Side-chain replacements in an antibody Fv against an ArsR family regulator

The target was an ArsR family transcriptional regulator: MDSLGQVFEAVSNYFALLSEPVRLRILHSICREEKSVSQIVAETGATQTNVSRHLNTLYRAGALSRRKDGNFIYYGVRDSALTEICRTVCTHIAARTETQSEERSEMRRLAEEWEARPESREELR

The starting Fv, numbered sequentially along each chain (H: for heavy, L: for light, no prefix for target residues), was: VH: EVQLVESGGGLVQPGRSLRLSCTASGFVFSFFKMSWVRQAPGKGLEWVAEIGNVFSPDHTEYAESVKGRFTISRDDSKSIVYLQMNSLRTEDTALYYCTREVMLLLSETREIVFYMDVWGKGTTVTVSS VL: DIQMTQSPSSVSASVGDRVTITCRASQSISTDLNWYQQKPGKAPKLLIYAASNLYSGVPSRFSGSGSGTDFTLTISSLQPEDFASYFCQQNYGPPVTFGGGTKVEME

The two are predicted to dock like this:
Amino acid sequence: MDSLGQVFEAVSNYFALLSEPVRLRILHSICREEKSVSQIVAETGATQTNVSRHLNTLYRAGALSRRKDGNFIYYGVRDSALTEICRTVCTHIAARTETQSEERSEMRRLAEEWEARPESREELR
Amino acid sequence: EVQLVESGGGLVQPGRSLRLSCTASGFVFSFFKMSWVRQAPGKGLEWVAEIGNVFSPDHTEYAESVKGRFTISRDDSKSIVYLQMNSLRTEDTALYYCTREVMLLLSETREIVFYMDVWGKGTTVTVSS
Amino acid sequence: DIQMTQSPSSVSASVGDRVTITCRASQSISTDLNWYQQKPGKAPKLLIYAASNLYSGVPSRFSGSGSGTDFTLTISSLQPEDFASYFCQQNYGPPVTFGGGTKVEME
């Protein structure tokens, strides 16, 4: 496989992190602040087993930070590019949804919810 | 040809430091997570540390037995991954392997899996007084 | 930590035998388990990933099965080059852990 082919494979694998609805719900749940596993389970509506598996996957891929505090484990978004991709897609869809203003407002609201924490943005500069 | 070549092993006294290097060739190094796995004489395999690829540049993780003493790092311009080993103990005596880790999407389940597909031949670290 | 228990620790077998190696996880790990082969004096080589997927170039006499906590590696007809040690490895939760290994040796 040539270098360009390797680039396409690497980028494809990166997008794969976003190709599962439960992983998207997790990223959305924690994009503004880190949360415990139980908080993420409650907000995503998925089972604890399913959430835990996806959290480990995202963590092992480098997308998430993981912090243990006593009996609790907290996850946050480390790779803000993932949440910015989600925001960009939602913004694009909202802009193209011309026939129903209520639907467009919902998509725009979702796009705004994908914003990274201000502290994280400042540190990345 | 995809290759990983470890170096920097040797005989050291407890409490001393040693730095291992792993030189990669034959692939786009920055796209891959890298790991160190060790094997004590006559024993099984023990994962030691991992470092993220270009998409996860701040990701590092360590086995509890080495946390605080070992540091993994990489220099993508030279295609080298390092393991800095401080405060060495006799139980750190092992053959240290460098590994390339692959992240793969299983399209049917949308699960992402990880495996170590390329291993070096290892470099021996002996810690004894 | 997720502990991986392999059994047996060793097995004596002859060329042509069917060999079965088991690996048990201390908690459910879905299918997030890999199998590696290691010959004396050599680095490990990947055989099976995600419990049942045959890695490229691995002979079809190797197969893997299982999910949850119980996993099996099977060699349907042992060949001379298959005398080696075999390790399972979980990727479900940090830290990454290996089983203790199973040595397959000539009877």

Nothing here was measured in the lab; all structures and effects on binding were computational predictions.

The first mutant was H:R110H, in CDR-H3, where the arginine lay against Glu20 and hydrogen-bonded through its backbone to Arg23. It was predicted to bind about as tightly as the template, meaning the best design so far, which changed only when a mutant beat it. Histidine kept the backbone bond and traded the Glu20 contact for a hydrogen bond to the Ser19 backbone, apparently an even exchange.

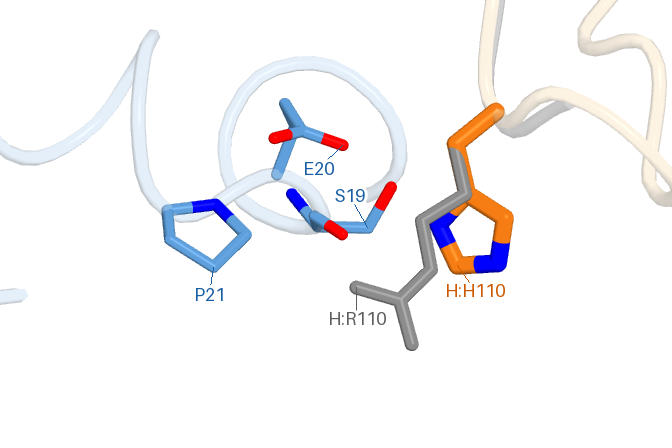
H:R110H beside Ser19, Glu20 and Pro21, with the old side chain gray, the new one orange and target residues blue. Dashes in these pictures mark polar contacts in a single prediction; some don't hold up in repeat predictions, and the text doesn't count them.

L:V96T replaced a CDR-L3 valine that only grazed Arg60. Of the two, template and mutant, neither was the better predicted binder. Threonine made no lasting target contact, but there was probably little to lose.

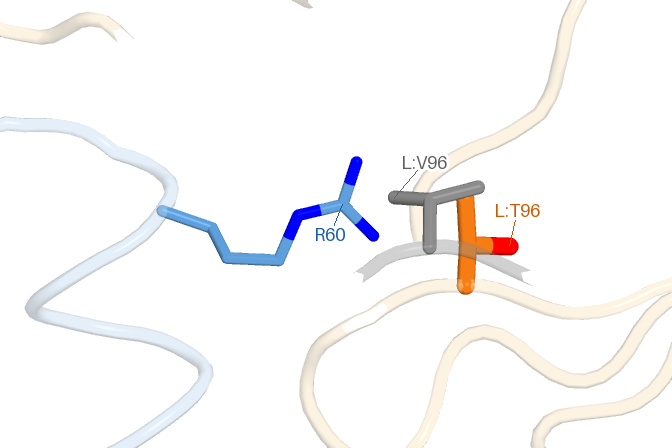
L:V96T near Arg60.

H:E101D shortened a CDR-H3 glutamate that formed a salt bridge with Arg60. Against the template, the replacement left predicted binding essentially unchanged. Aspartate no longer reached the target, while L:Asp32 gained a salt bridge with Arg53, which may have compensated.

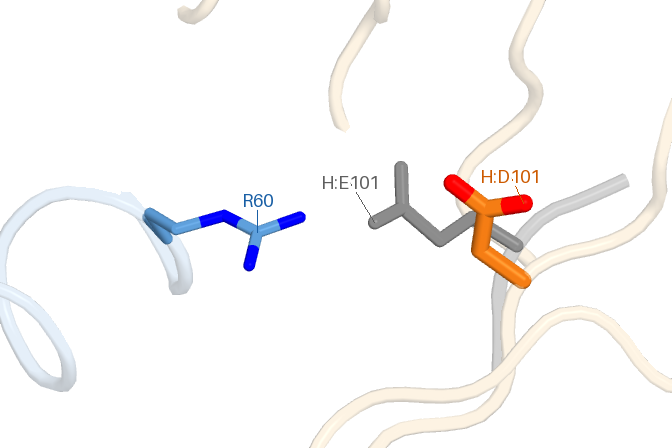
H:E101D near Arg60.

H:F27I and H:I112R came together. H:Phe27 only brushed Gln6, whereas H:Ile112, in CDR-H3, nestled among the helical residues Ala16, Leu17, Arg23 and Thr57. The mutant's computed affinity was far lower than the template's. It could not be placed reliably on the target, so its contacts were unknown. Forcing a long, positive side chain into a largely nonpolar patch beside Arg23 was the likelier problem, though neither replacement was tried alone.

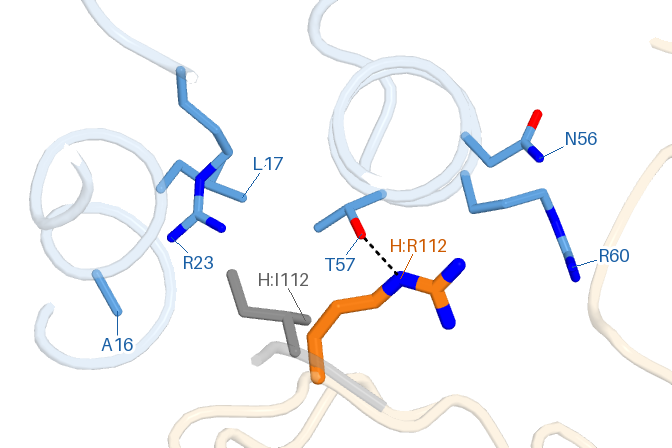
H:I112R with Ala16, Leu17, Arg23 and Thr57.

H:F55H changed a CDR-H2 phenylalanine that rested on Ala10, Val11 and Tyr14. Following this replacement, the Fv was expected to bind about as tightly as the template. The smaller, more polar ring kept only Tyr14, suggesting that the other contacts contributed little.

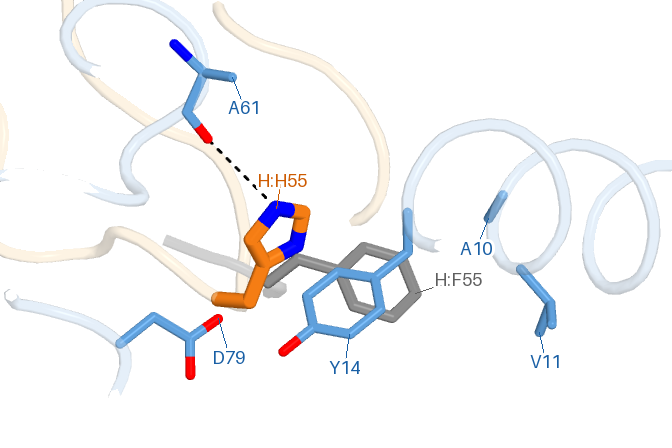
H:F55H with Ala10, Val11 and Tyr14.

H:E111W and H:F114V both altered CDR-H3. The glutamate had leaned on Arg53 and formed a salt bridge with it, and the phenylalanine had covered Arg60 and Ala61. Between template and mutant, the prediction favored the template. No dependable bound structure emerged. Losing the charge pair, adding tryptophan's bulk or shrinking the cover over Arg60 could each have been responsible.

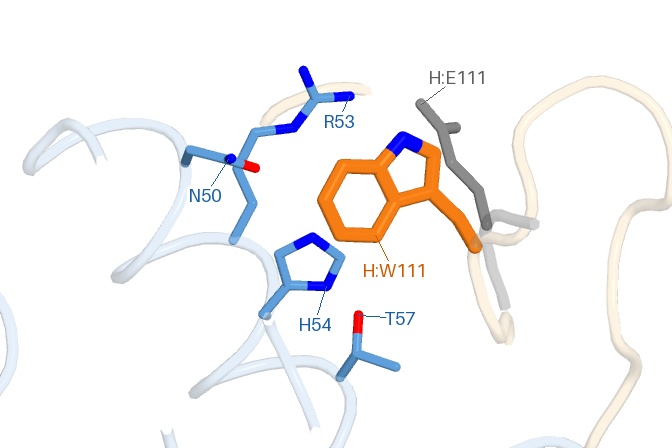
H:E111W with Asn50, Arg53, His54 and Thr57.

H:L105Y was paired with L:V96L. H:Leu105, in CDR-H3, touched Ala16, and L:Val96 scarcely reached Arg60. Together the replacements were predicted to make a better binder, and this mutant became the template. Tyrosine spanned Ala16 and Ser19, while L:Leu96 and nearby L:Pro94 both settled against Arg60. The larger side chains plausibly filled space at the interface, outweighing lost contacts with Arg78 and Arg53, but the credit could not be divided between them.

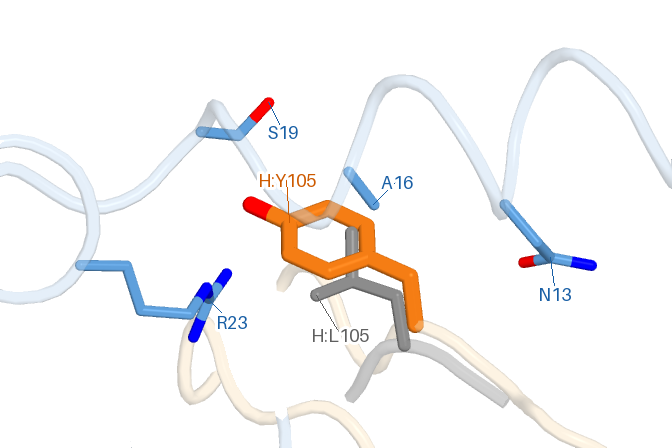
H:L105Y with Asn13, Ala16, Ser19 and Arg23.

The next mutant combined H:M103Y and L:S30D. H:Met103, in CDR-H3, contacted Asn13 and Ala61 and made a backbone hydrogen bond to Asn13; L:Ser30, in CDR-L1, skimmed Arg53. Modelled affinity was lower than the template's. The aspartate gained a salt bridge with Arg53, but H:Glu111 stopped packing against that arginine, and the tyrosine kept Asn13 while losing Ala61. A poorly fitting tyrosine or competition between the two acids might have outweighed the new charge pair.

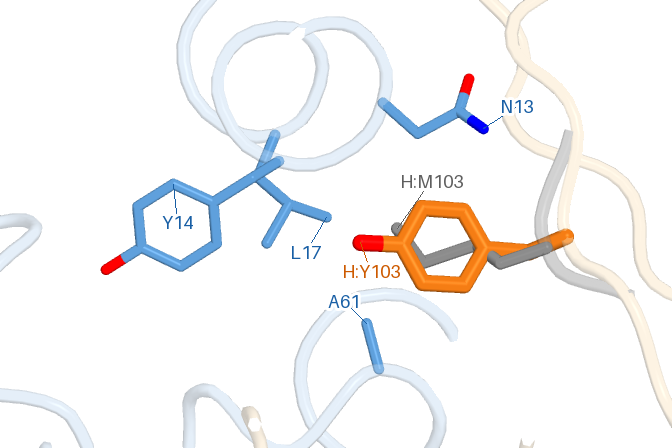
H:M103Y with Asn13, Tyr14, Leu17 and Ala61.

H:V28T replaced a CDR-H1 valine that touched Ser3 and Gln6 and bonded to Gln6 through its backbone. Afterwards, the Fv was predicted to bind about as tightly as the template. Threonine added a side-chain hydrogen bond to Gln6 but lost Ser3. Such a bond may gain little when water can satisfy the same groups.

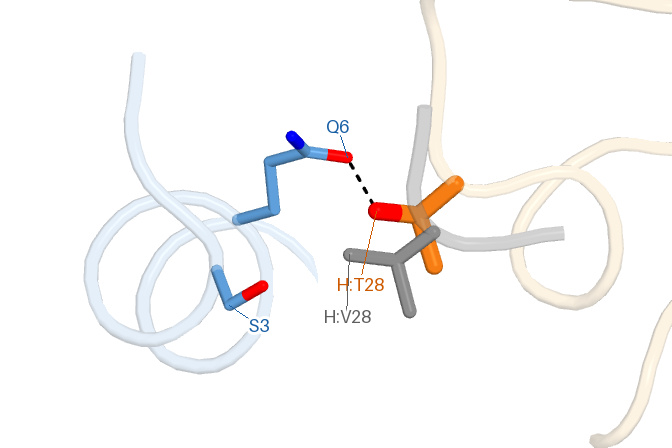
H:V28T with Ser3 and Gln6.

L:S28A removed the hydroxyl from a CDR-L1 serine in marginal contact with Thr49. Neither mutant nor template came out ahead in the prediction. Alanine had no stable partner and, although contacts shifted elsewhere, the position seemed peripheral.

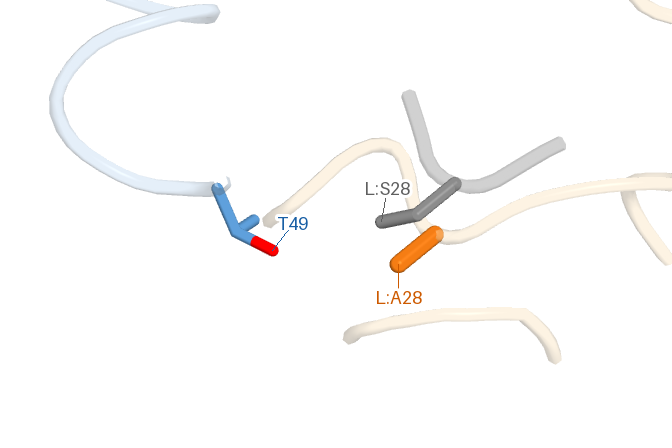
L:S28A near Thr49.

H:M103F revisited the methionine beside Asn13 and Ala61, this time alone. It left computed binding about level with the template's. Phenylalanine lay against Asn13, Ala16 and Leu17, without the backbone hydrogen bond. A ring evidently fitted here, so the earlier double mutant's trouble more likely came from tyrosine's hydroxyl or from L:S30D.

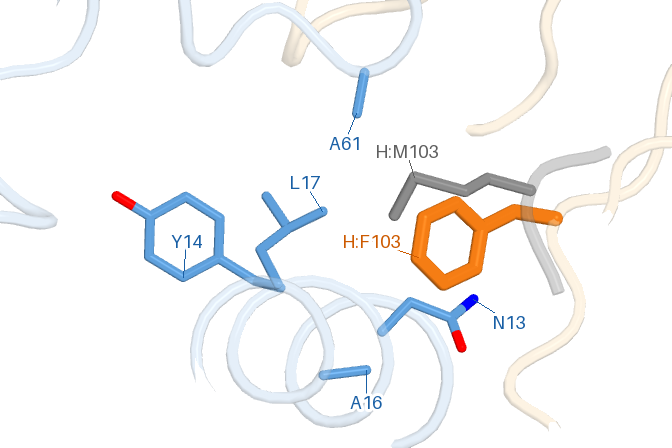
H:M103F with Asn13, Ala16, Leu17 and Ala61.

H:F55M put a flexible side chain in place of the ring that now contacted Ala10 and Tyr14. Its predicted affinity was about the same as the template's. Like histidine, methionine held only Tyr14, which again appeared sufficient.

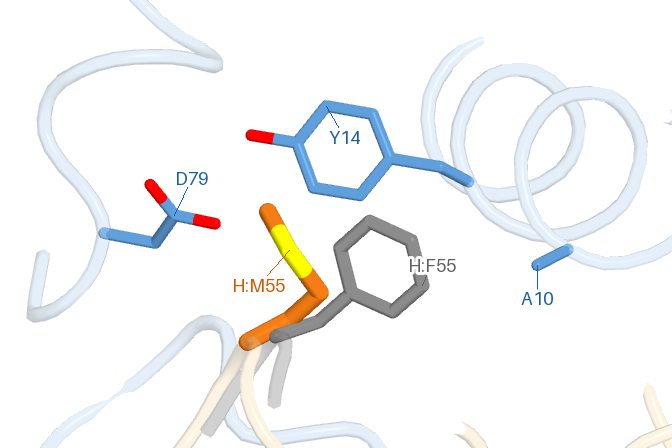
H:F55M with Ala10, Tyr14 and Asp79.

L:G93D added a side chain in CDR-L3, where glycine had made only glancing contact with Asn56 and Arg60. With this replacement, the Fv was expected to bind more tightly, and it became the template. Aspartate formed a salt bridge with Arg66, on a target strand, and neighboring L:Tyr92 gained a hydrogen bond to Asn56. Engaging another of the target's positive charges probably explained the gain.

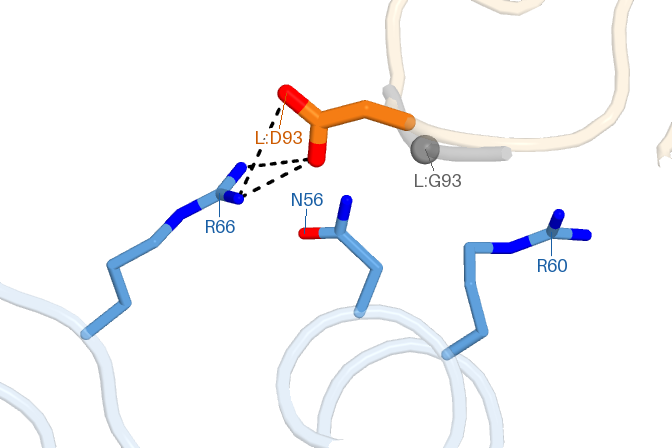
L:G93D with Asn56, Arg60 and Arg66.

L:D93R then reversed the charge of the residue paired with Arg66. Of the two, the template was the better predicted binder. Arginine rested on Asn56, the salt bridge disappeared, and L:Tyr92 lost its hydrogen bond and packing with Asn56. This supported the idea that negative charge, more than simply having a side chain, mattered here.

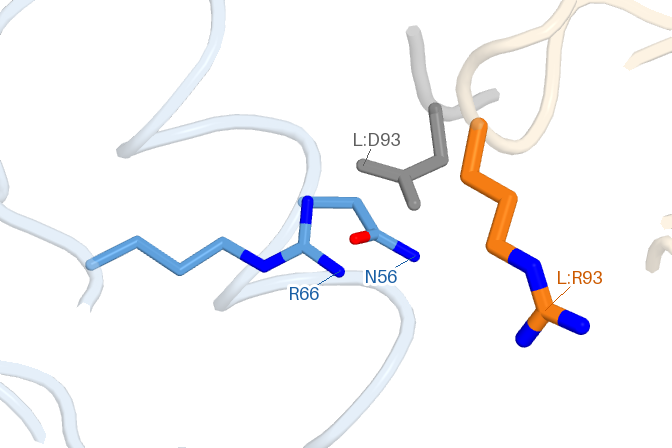
L:D93R with Asn56 and Arg66.

H:V28E came with H:Y105F. The valine touched Gln6 and bonded to it through its backbone, and the tyrosine lay across Ala16 and Ser19. Against the template, the pair left modelled binding about unchanged. Glutamate added packing and a hydrogen bond with Ser3, while H:Phe31 lost Gln6. Phenylalanine kept both of tyrosine's partners, hinting that the hydroxyl was dispensable.

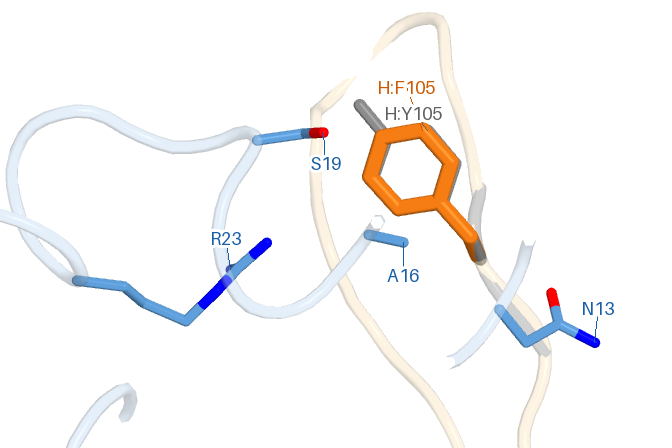
H:Y105F with Asn13, Ala16, Ser19 and Arg23.

L:N91S shortened a CDR-L3 asparagine that hydrogen-bonded to Arg60 through both backbone and side chain. The mutant's computed affinity was higher, making it the template. Serine kept only the backbone bond. Meanwhile CDR-H3 gained hydrogen bonds to Asn13 and Ser19 and lost others to Arg23 and Arg53. The contacts did not clearly explain the improvement, though a smaller residue may have eased crowding around Arg60.

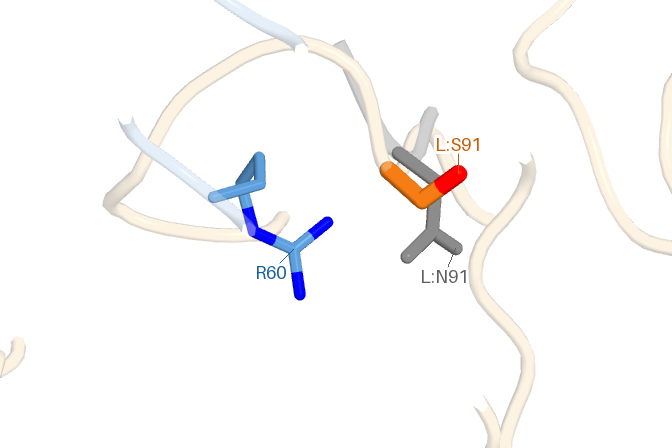
L:N91S near Arg60.

The best design overall carried H:L105Y, L:N91S, L:G93D and L:V96L, and was predicted to bind far better than the start, with a confidently modelled interface: VH: EVQLVESGGGLVQPGRSLRLSCTASGFVFSFFKMSWVRQAPGKGLEWVAEIGNVFSPDHTEYAESVKGRFTISRDDSKSIVYLQMNSLRTEDTALYYCTREVMLYLSETREIVFYMDVWGKGTTVTVSS VL: DIQMTQSPSSVSASVGDRVTITCRASQSISTDLNWYQQKPGKAPKLLIYAASNLYSGVPSRFSGSGSGTDFTLTISSLQPEDFASYFCQQSYDPPLTFGGGTKVEME

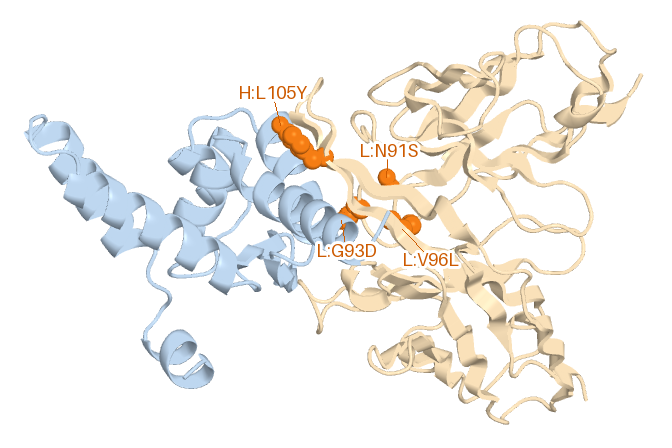
The final complex, with the target pale blue, the binder pale orange and side chains that differ from the start as orange spheres.

Taken together, the predictions favored a binder that laid nonpolar side chains on the target's helices and met its arginines with acids. H:Ile112 covered Ala16, Leu17 and Thr57, while H:Phe114, L:Pro94 and L:Leu96 surrounded Arg60. An aromatic ring at H:105 and leucine at L:96 were favored as a pair. Among the acids, H:Glu50 and H:Glu101 faced Arg60, H:Glu111 faced Arg53, and L:Asp93 faced Arg66. That last pairing had the clearest support, whereas the H:Glu101 bridge seemed expendable. At L:91, the smaller serine was preferred to asparagine.

The predictions were largely indifferent to the single replacements at H:28, H:55, H:110 and L:28, and accepted methionine or phenylalanine at H:103. They argued against positive charge at L:93 and, on the evidence of double mutants only, against arginine at H:112, giving up H:Glu111 and H:Phe114 together, or combining H:Tyr103 with L:Asp30. An extra hydrogen bond or salt bridge did not by itself guarantee tighter predicted binding.